Interviewer: The target is an HxlR family transcriptional regulator from Bacteroidota, with this sequence: MPVVIACRQNMIAIQDTLDVISGKWRIPIIVCLTMRPELSFTELKEELVYISAKVLSAELRFMEENNLVSREVKKTTTLTVKYSLTAYGRTLERLLFSLMDWGLTHRVQITGKQALEVSNEDYINALRANLPPVVPGIV

The starting binder is a nanobody: QVQLQESGGGLVQAGGSLRLSCAASGNISSINAYGWYRQAPGKEREFVAGINLLGTGYADSVKGRFTISRDNAKNTVYLQMNSLKPEDTAVYYCAAGESLSGLDYWGQGTQVTVSS

The two are predicted to dock like this:
Amino acid sequence: MPVVIACRQNMIAIQDTLDVISGKWRIPIIVCLTMRPELSFTELKEELVYISAKVLSAELRFMEENNLVSREVKKTTTLTVKYSLTAYGRTLERLLFSLMDWGLTHRVQITGKQALEVSNEDYINALRANLPPVVPGIV
Amino acid sequence: QVQLQESGGGLVQAGGSLRLSCAASGNISSINAYGWYRQAPGKEREFVAGINLLGTGYADSVKGRFTISRDNAKNTVYLQMNSLKPEDTAVYYCAAGESLSGLDYWGQGTQVTVSS
Repeated sequence: MPVVIACRQNMIAIQDTLDVISGKWRIPIIVCLTMRPELSFTELKEELVYISAKVLSAELRFMEENNLVSREVKKTTTLTVKYSLTAYGRTLERLLFSLMDWGLTHRVQITGKQALEVSNEDYINALRANLPPVVPGIV
Repeated sequence: QVQLQESGGGLVQAGGSLRLSCAASGNISSINAYGWYRQAPGKEREFVAGINLLGTGYADSVKGRFTISRDNAKNTVYLQMNSLKPEDTAVYYCAAGESLSGLDYWGQGTQVTVSS
């Protein structure tokens, strides 16, 4: 395949990723769902300050249609609907980590100051230790 | 082949504090998430706190009182429990896996009893 065609196909793959994770609420919703085994609609809405019920419902439907989120009716004392990430949806966790890691590095690059306080910093540093340097030389 | 060993449980007065520890050993390279769960007598096991690649999460009943943290050098996860209430009385379990919805490994549990 010619280099121009191969570059275009790689850009299409990147665009497909952005279509899934872009928007004001997509990443915040996915992050909430990574932080608890399952969440009700009400619990999600409370975690996502200022999201409307209409927007949250539309986002969850999109994610369900894309096999990122599963919706389960639980029968306890009352009928409760719970949302969780599918096995496929959980694969986004490492992508979001890479975005966060780059963003923390970028903030230091721009401000010259220590990165934002983050949870799990020791774990993040251990994971970084198993990766190649972010900047291969100073080119 | 991951082994999890909880410690730090015990009897404490209401309003008091305890710190639970969970030491992980074995083939832990694929472990990205740790969780604390609890089970009171006659109740189902419930999520308490979790830590993953992106941060920490808490059940509403413990938010603001409990803090999960991790020491990578010791492969140990902690649960700091402050302002304890009698309803926090339960067996507390440490769990680990690739994600907080995929916790495959479980400890044997440690008893926490909060007296009024």

Where does it sit?

Designer: On a largely helical site with a hydrophobic patch around target Phe97, a neighboring stretch from Thr34 to Pro37, and several charged residues. All structures and binding outcomes here are predicted, not measured. Numbering runs sequentially along each chain.

Interviewer: Do leucine 54 to valine, glycine 57 to leucine and leucine 100 to glutamate give the nanobody more affinity?

Designer: No, predicted affinity falls sharply, and no reliable pose emerges. In CDR2, Leu54 originally rests on target Thr34, Leu96 and Phe97, while Gly57 grazes target Met35, which CDR3's Leu100 also meets. Shortening one hydrophobic side chain and charging another may undermine that packing.

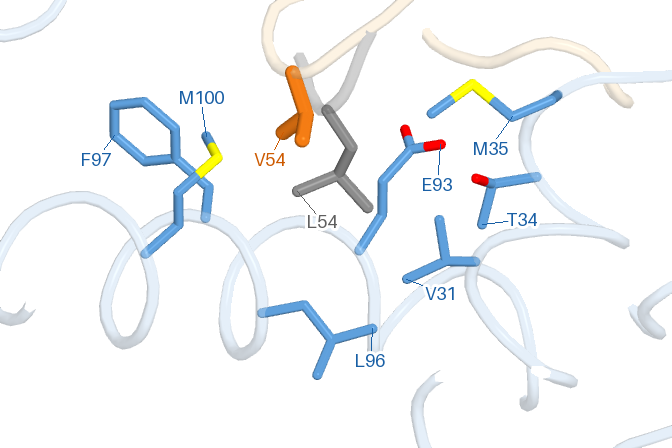
Leucine 54 to valine is overlaid on the earlier pose, old side chain gray and new orange, with target residues including Leu96 and Phe97 in blue. Throughout, dashed lines are the polar contacts of just the one model drawn; the text follows the consensus of the predictions, so the two can differ.

Interviewer: If we make isoleucine 51 to valine, glycine 57 to leucine and serine 99 to threonine, do we lose affinity?

Designer: Yes, heavily, in the prediction. Ile51 normally touches target Asn120, and Ser99 hydrogen-bonds to target Arg90. Leu57 appears in both failures and might crowd the interface, but it is never tested alone.

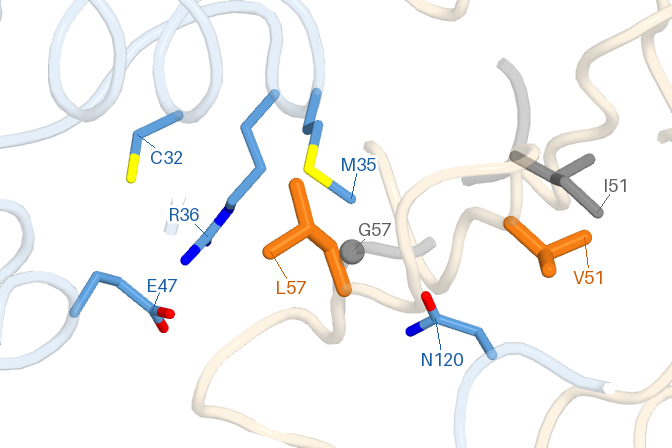
Glycine 57 to leucine and isoleucine 51 to valine appear with target Met35, Arg36 and Asn120.

Interviewer: If my goal is higher predicted affinity, is it worth synthesizing leucine 53 to arginine, glycine 57 to serine, leucine 100 to tyrosine and serine 101 to arginine together?

Designer: No, that variant is expected to bind far worse. Leu53 lies against target Phe97 and Tyr123, and Ser101 against target Arg90. Arginines could put charge on a nonpolar surface and beside a like charge, though no dependable pose confirms this.

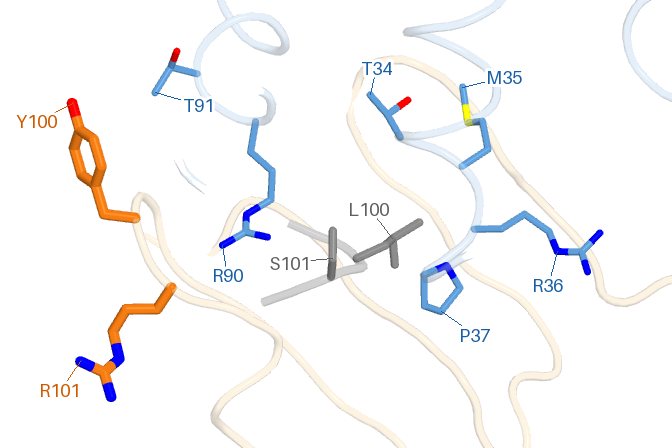
Leucine 100 to tyrosine and serine 101 to arginine are overlaid on the earlier pose with target Met35 and Arg90.

Interviewer: What do leucine 54 to phenylalanine, glycine 57 to serine, tyrosine 58 to arginine and leucine 100 to isoleucine do to the strength of the complex?

Designer: They strengthen the modelled complex, making this the current lead. Phe54 keeps target Leu96 and Phe97 and trades Thr34 for Val31. Ser57 adds a hydrogen bond to the backbone of target Met35. Arg58 retains the bond to target Arg36, made through the binder's backbone. Ile100 reaches beyond target Met35 to Arg36 and Pro37. Binder Lys63 loses its salt bridge to target Glu47, but also its unfavorable proximity to Arg36. Fuller packing may explain the gain, though no substitution earns sole credit.

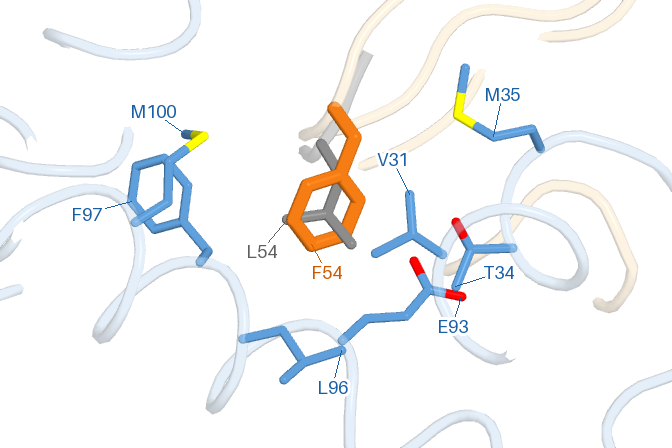
Leucine 54 to phenylalanine appears with target Val31, Leu96 and Phe97.

Interviewer: Do leucine 53 to phenylalanine, glycine 55 to aspartate and serine 57 to proline gain affinity?

Designer: No, computed affinity drops steeply, with no settled pose. Proline lacks Ser57's hydrogen-bond donors, and adding it while removing a flexible glycine may distort CDR2.

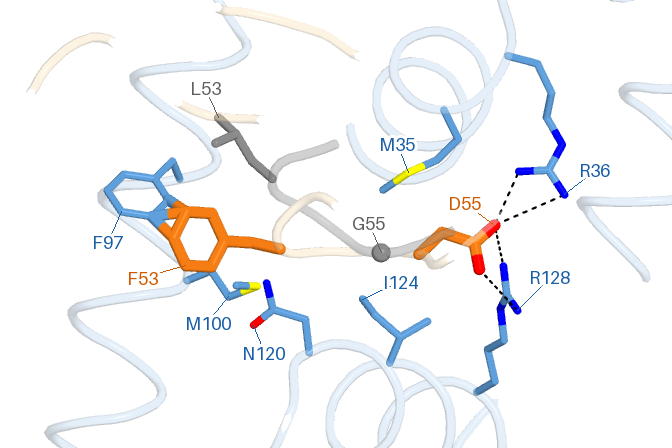
Leucine 53 to phenylalanine and glycine 55 to aspartate appear with target Met35, Phe97 and Met100.

Interviewer: If we make only leucine 53 to arginine, do we lose affinity?

Designer: Yes, the predicted loss is large. In the current lead, Leu53 nestles against target Glu93, Phe97 and Leu127. Arginine presumably sacrifices that fit here, but the variant cannot be placed reliably.

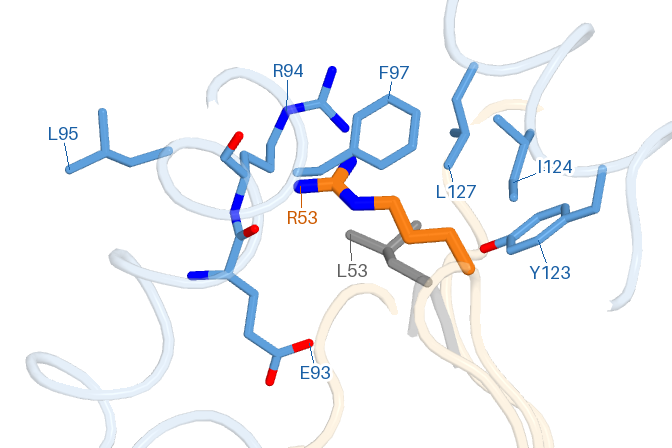
Leucine 53 to arginine is overlaid on the earlier pose with target Glu93, Phe97 and Leu127.

Interviewer: Is a variant with asparagine 32 to serine, asparagine 52 to isoleucine, serine 99 to threonine and isoleucine 100 to valine worth making?

Designer: No, predicted binding is much worse. CDR1's Asn32 bonds through its backbone to target Tyr123, while Asn52 hydrogen-bonds to the backbone and side chain of target Thr34. Isoleucine's side chain cannot do that, making it one plausible culprit.

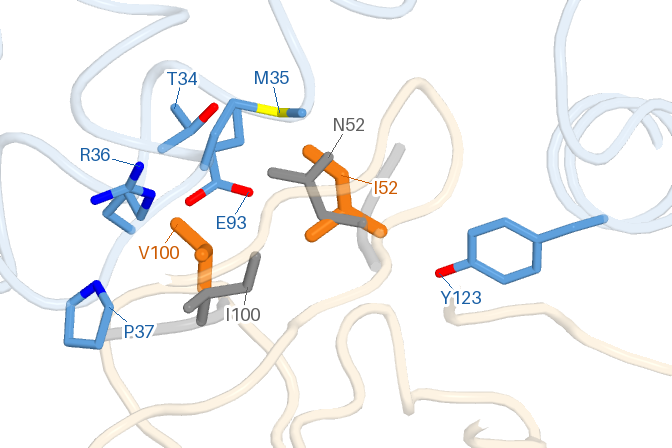
Isoleucine 100 to valine and asparagine 52 to isoleucine are overlaid on the earlier pose with target Thr34 through Pro37.

Interviewer: What do leucine 53 to phenylalanine, threonine 56 to methionine and serine 99 to asparagine do to the complex?

Designer: They are predicted to weaken it. Phe53 keeps target Phe97 and Leu127 but leaves Glu93, and Met56 only brushes target Met35. Asn99 touches target Arg90 without serine's hydrogen bond. These losses may outweigh binder Lys63's restored salt bridge.

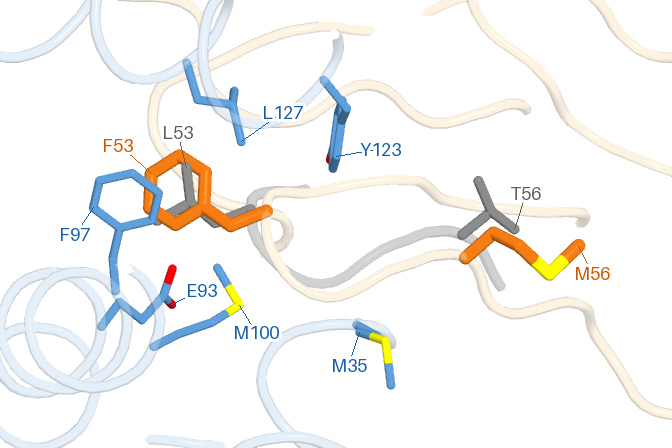
Leucine 53 to phenylalanine and threonine 56 to methionine appear with target Met35, Phe97 and Leu127.

Interviewer: Are leucine 53 to arginine, serine 101 to lysine and glycine 102 to aspartate a gain-of-affinity combination?

Designer: Yes, predicted affinity improves, and this becomes the current lead. Arg53 lies along target Phe97 and Met100 and forms a salt bridge with Asp101. Binder Lys101 keeps target Pro37 and adds Arg90, which binder Ser99 releases. Binder Asp102 has no stable partner. Since Arg53 fails alone, its value apparently depends on the CDR3 substitutions.

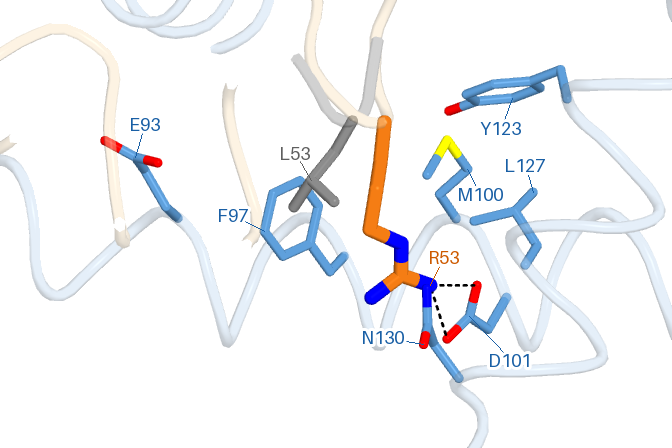
Leucine 53 to arginine appears with target Phe97, Met100 and Asp101.

Interviewer: Do we lose affinity with asparagine 32 to leucine, arginine 53 to phenylalanine and isoleucine 100 to arginine?

Designer: Yes, modelled affinity plunges, leaving no trustworthy pose. Phenylalanine cannot keep the salt bridge to target Asp101, and Arg100 would bring positive charge near target Arg36, where isoleucine fits. Either could contribute.

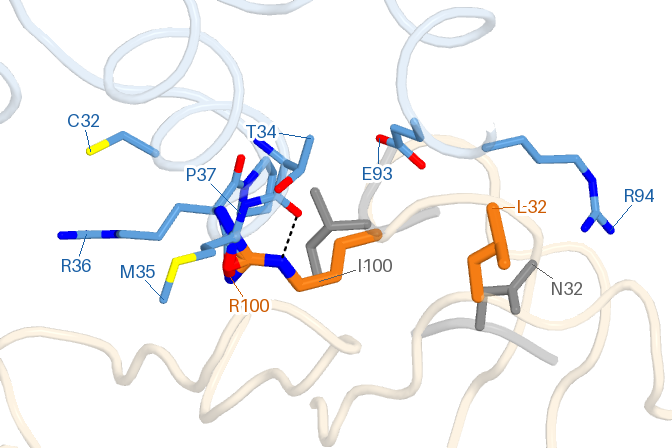
Isoleucine 100 to arginine and asparagine 32 to leucine appear with target Met35, Arg36 and Glu93.

Interviewer: Is asparagine 52 to serine worth synthesizing?

Designer: No, it is expected to bind worse. Serine loses the hydrogen bonds to target Thr34, probably because it is too short. The pose shifts, and the binder also loses Arg53's salt bridge and Arg58's backbone bond, suggesting that Asn52 positions the whole loop.

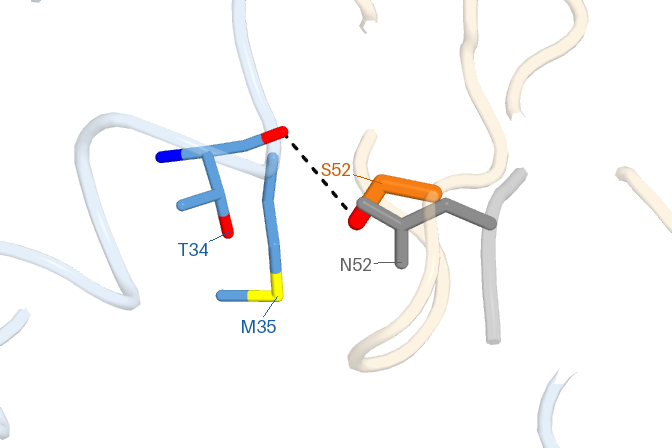
Asparagine 52 to serine appears with target Thr34 and Met35.

Interviewer: What does threonine 56 to methionine alone do to the strength of the complex?

Designer: It strengthens it in the prediction and joins the current lead. Both side chains merely skim target Met35. The pose shifts and Ser57 loses its hydrogen bond to that residue, so these contacts do not explain the gain.

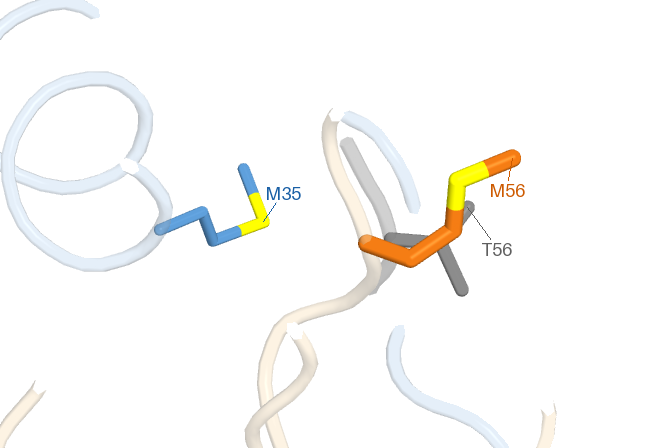
Threonine 56 to methionine appears with target Met35.

Interviewer: Do phenylalanine 54 to valine, glycine 55 to arginine and lysine 101 to glutamate raise affinity?

Designer: No, they greatly reduce predicted affinity. Phe54 now spans target Val31, Thr34, Leu96, Phe97 and Met100, probably too much for valine to cover. Reversing Lys101's charge may also disturb its contacts with target Pro37, Ser84 and Arg90.

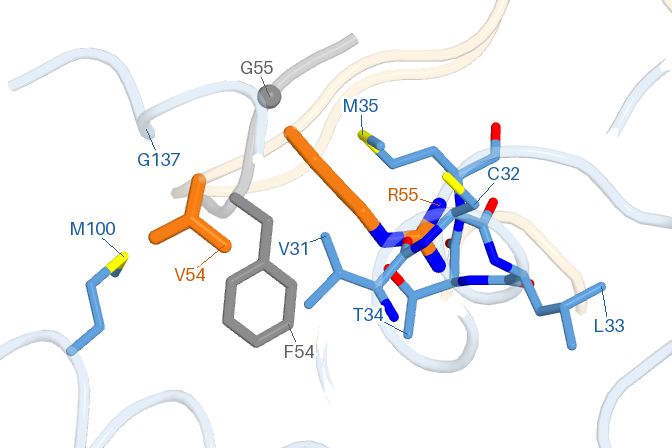
Phenylalanine 54 to valine and glycine 55 to arginine are overlaid on the earlier pose with target Val31, Met35 and Met100.

Interviewer: If we make serine 57 to lysine, serine 99 to glycine, isoleucine 100 to valine and aspartate 102 to asparagine, does affinity fall?

Designer: Yes, computed affinity falls a long way. In the current lead, Asp102 forms a salt bridge with target Arg90, which neutral asparagine cannot. A longer residue at 57 and a smaller one at 100 might also upset packing around target Met35 and Arg36.

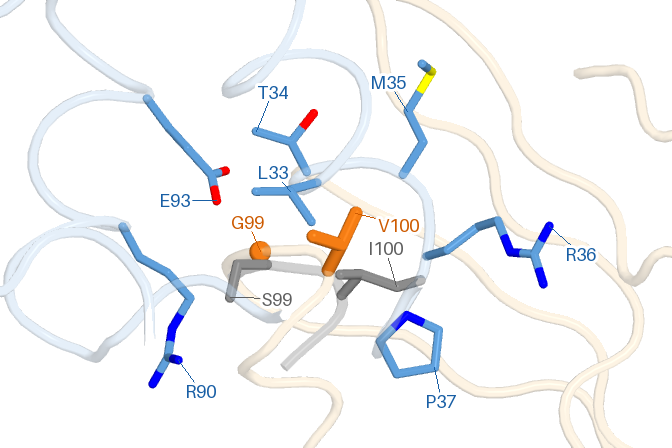
Isoleucine 100 to valine and serine 99 to glycine are overlaid on the earlier pose with target Met35, Pro37 and Arg90.

Interviewer: Is phenylalanine 54 to leucine with glycine 55 to isoleucine, serine 57 to asparagine and isoleucine 100 to valine worth making?

Designer: No, this round predicts far weaker binding and no clear pose. It trims two hydrophobic anchors while adding bulk beside target Met35, though their separate effects are unknown.

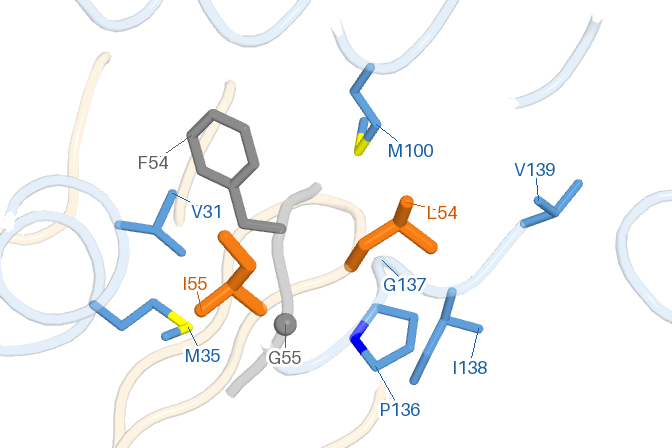
Phenylalanine 54 to leucine and glycine 55 to isoleucine are overlaid on the earlier pose with target Val31, Met35 and Met100.

Interviewer: Which design comes out best?

Designer: The one carrying Arg53, Phe54, Met56, Ser57, Arg58, Ile100, Lys101 and Asp102. Its interface is confidently modelled, and it is predicted to bind far better than the start: QVQLQESGGGLVQAGGSLRLSCAASGNISSINAYGWYRQAPGKEREFVAGINRFGMSRADSVKGRFTISRDNAKNTVYLQMNSLKPEDTAVYYCAAGESIKDLDYWGQGTQVTVSS

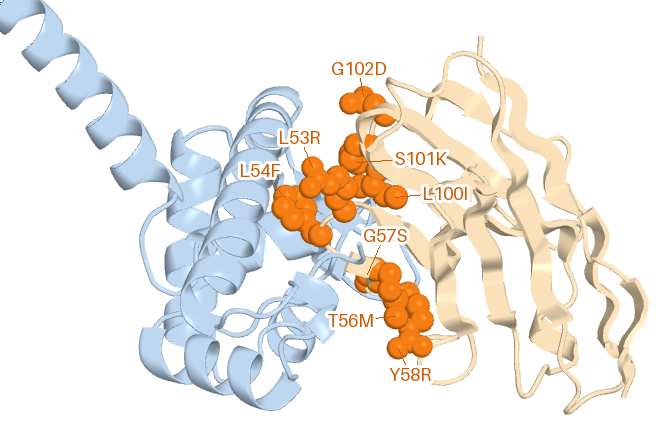
The final complex shows the target in pale blue and the binder in pale orange, with changed side chains as orange spheres.

Interviewer: What does this target want from a binder?

Designer: The predictions favor a CDR2 with asparagine at 52 to hydrogen-bond target Thr34, an aromatic ring at 54 for the hydrophobic patch, and a small serine at 57 beside target Met35. In CDR3, they favor isoleucine at 100 against target Thr34 through Pro37, with Lys101 and Asp102 near target Arg90. Arginine at 53 bridges to target Asp101, but succeeds only alongside that CDR3 pair. Framework Phe47 and Asp60 meet target Arg36, and Lys63 pairs with target Glu47. Methionine at 56 helps for unclear reasons.

They argue against shortening Asn52. Less certainly, because these substitutions come in groups, they disfavor shrinking 54, shrinking or charging 100, replacing Gly55, and putting bulk or proline at 57.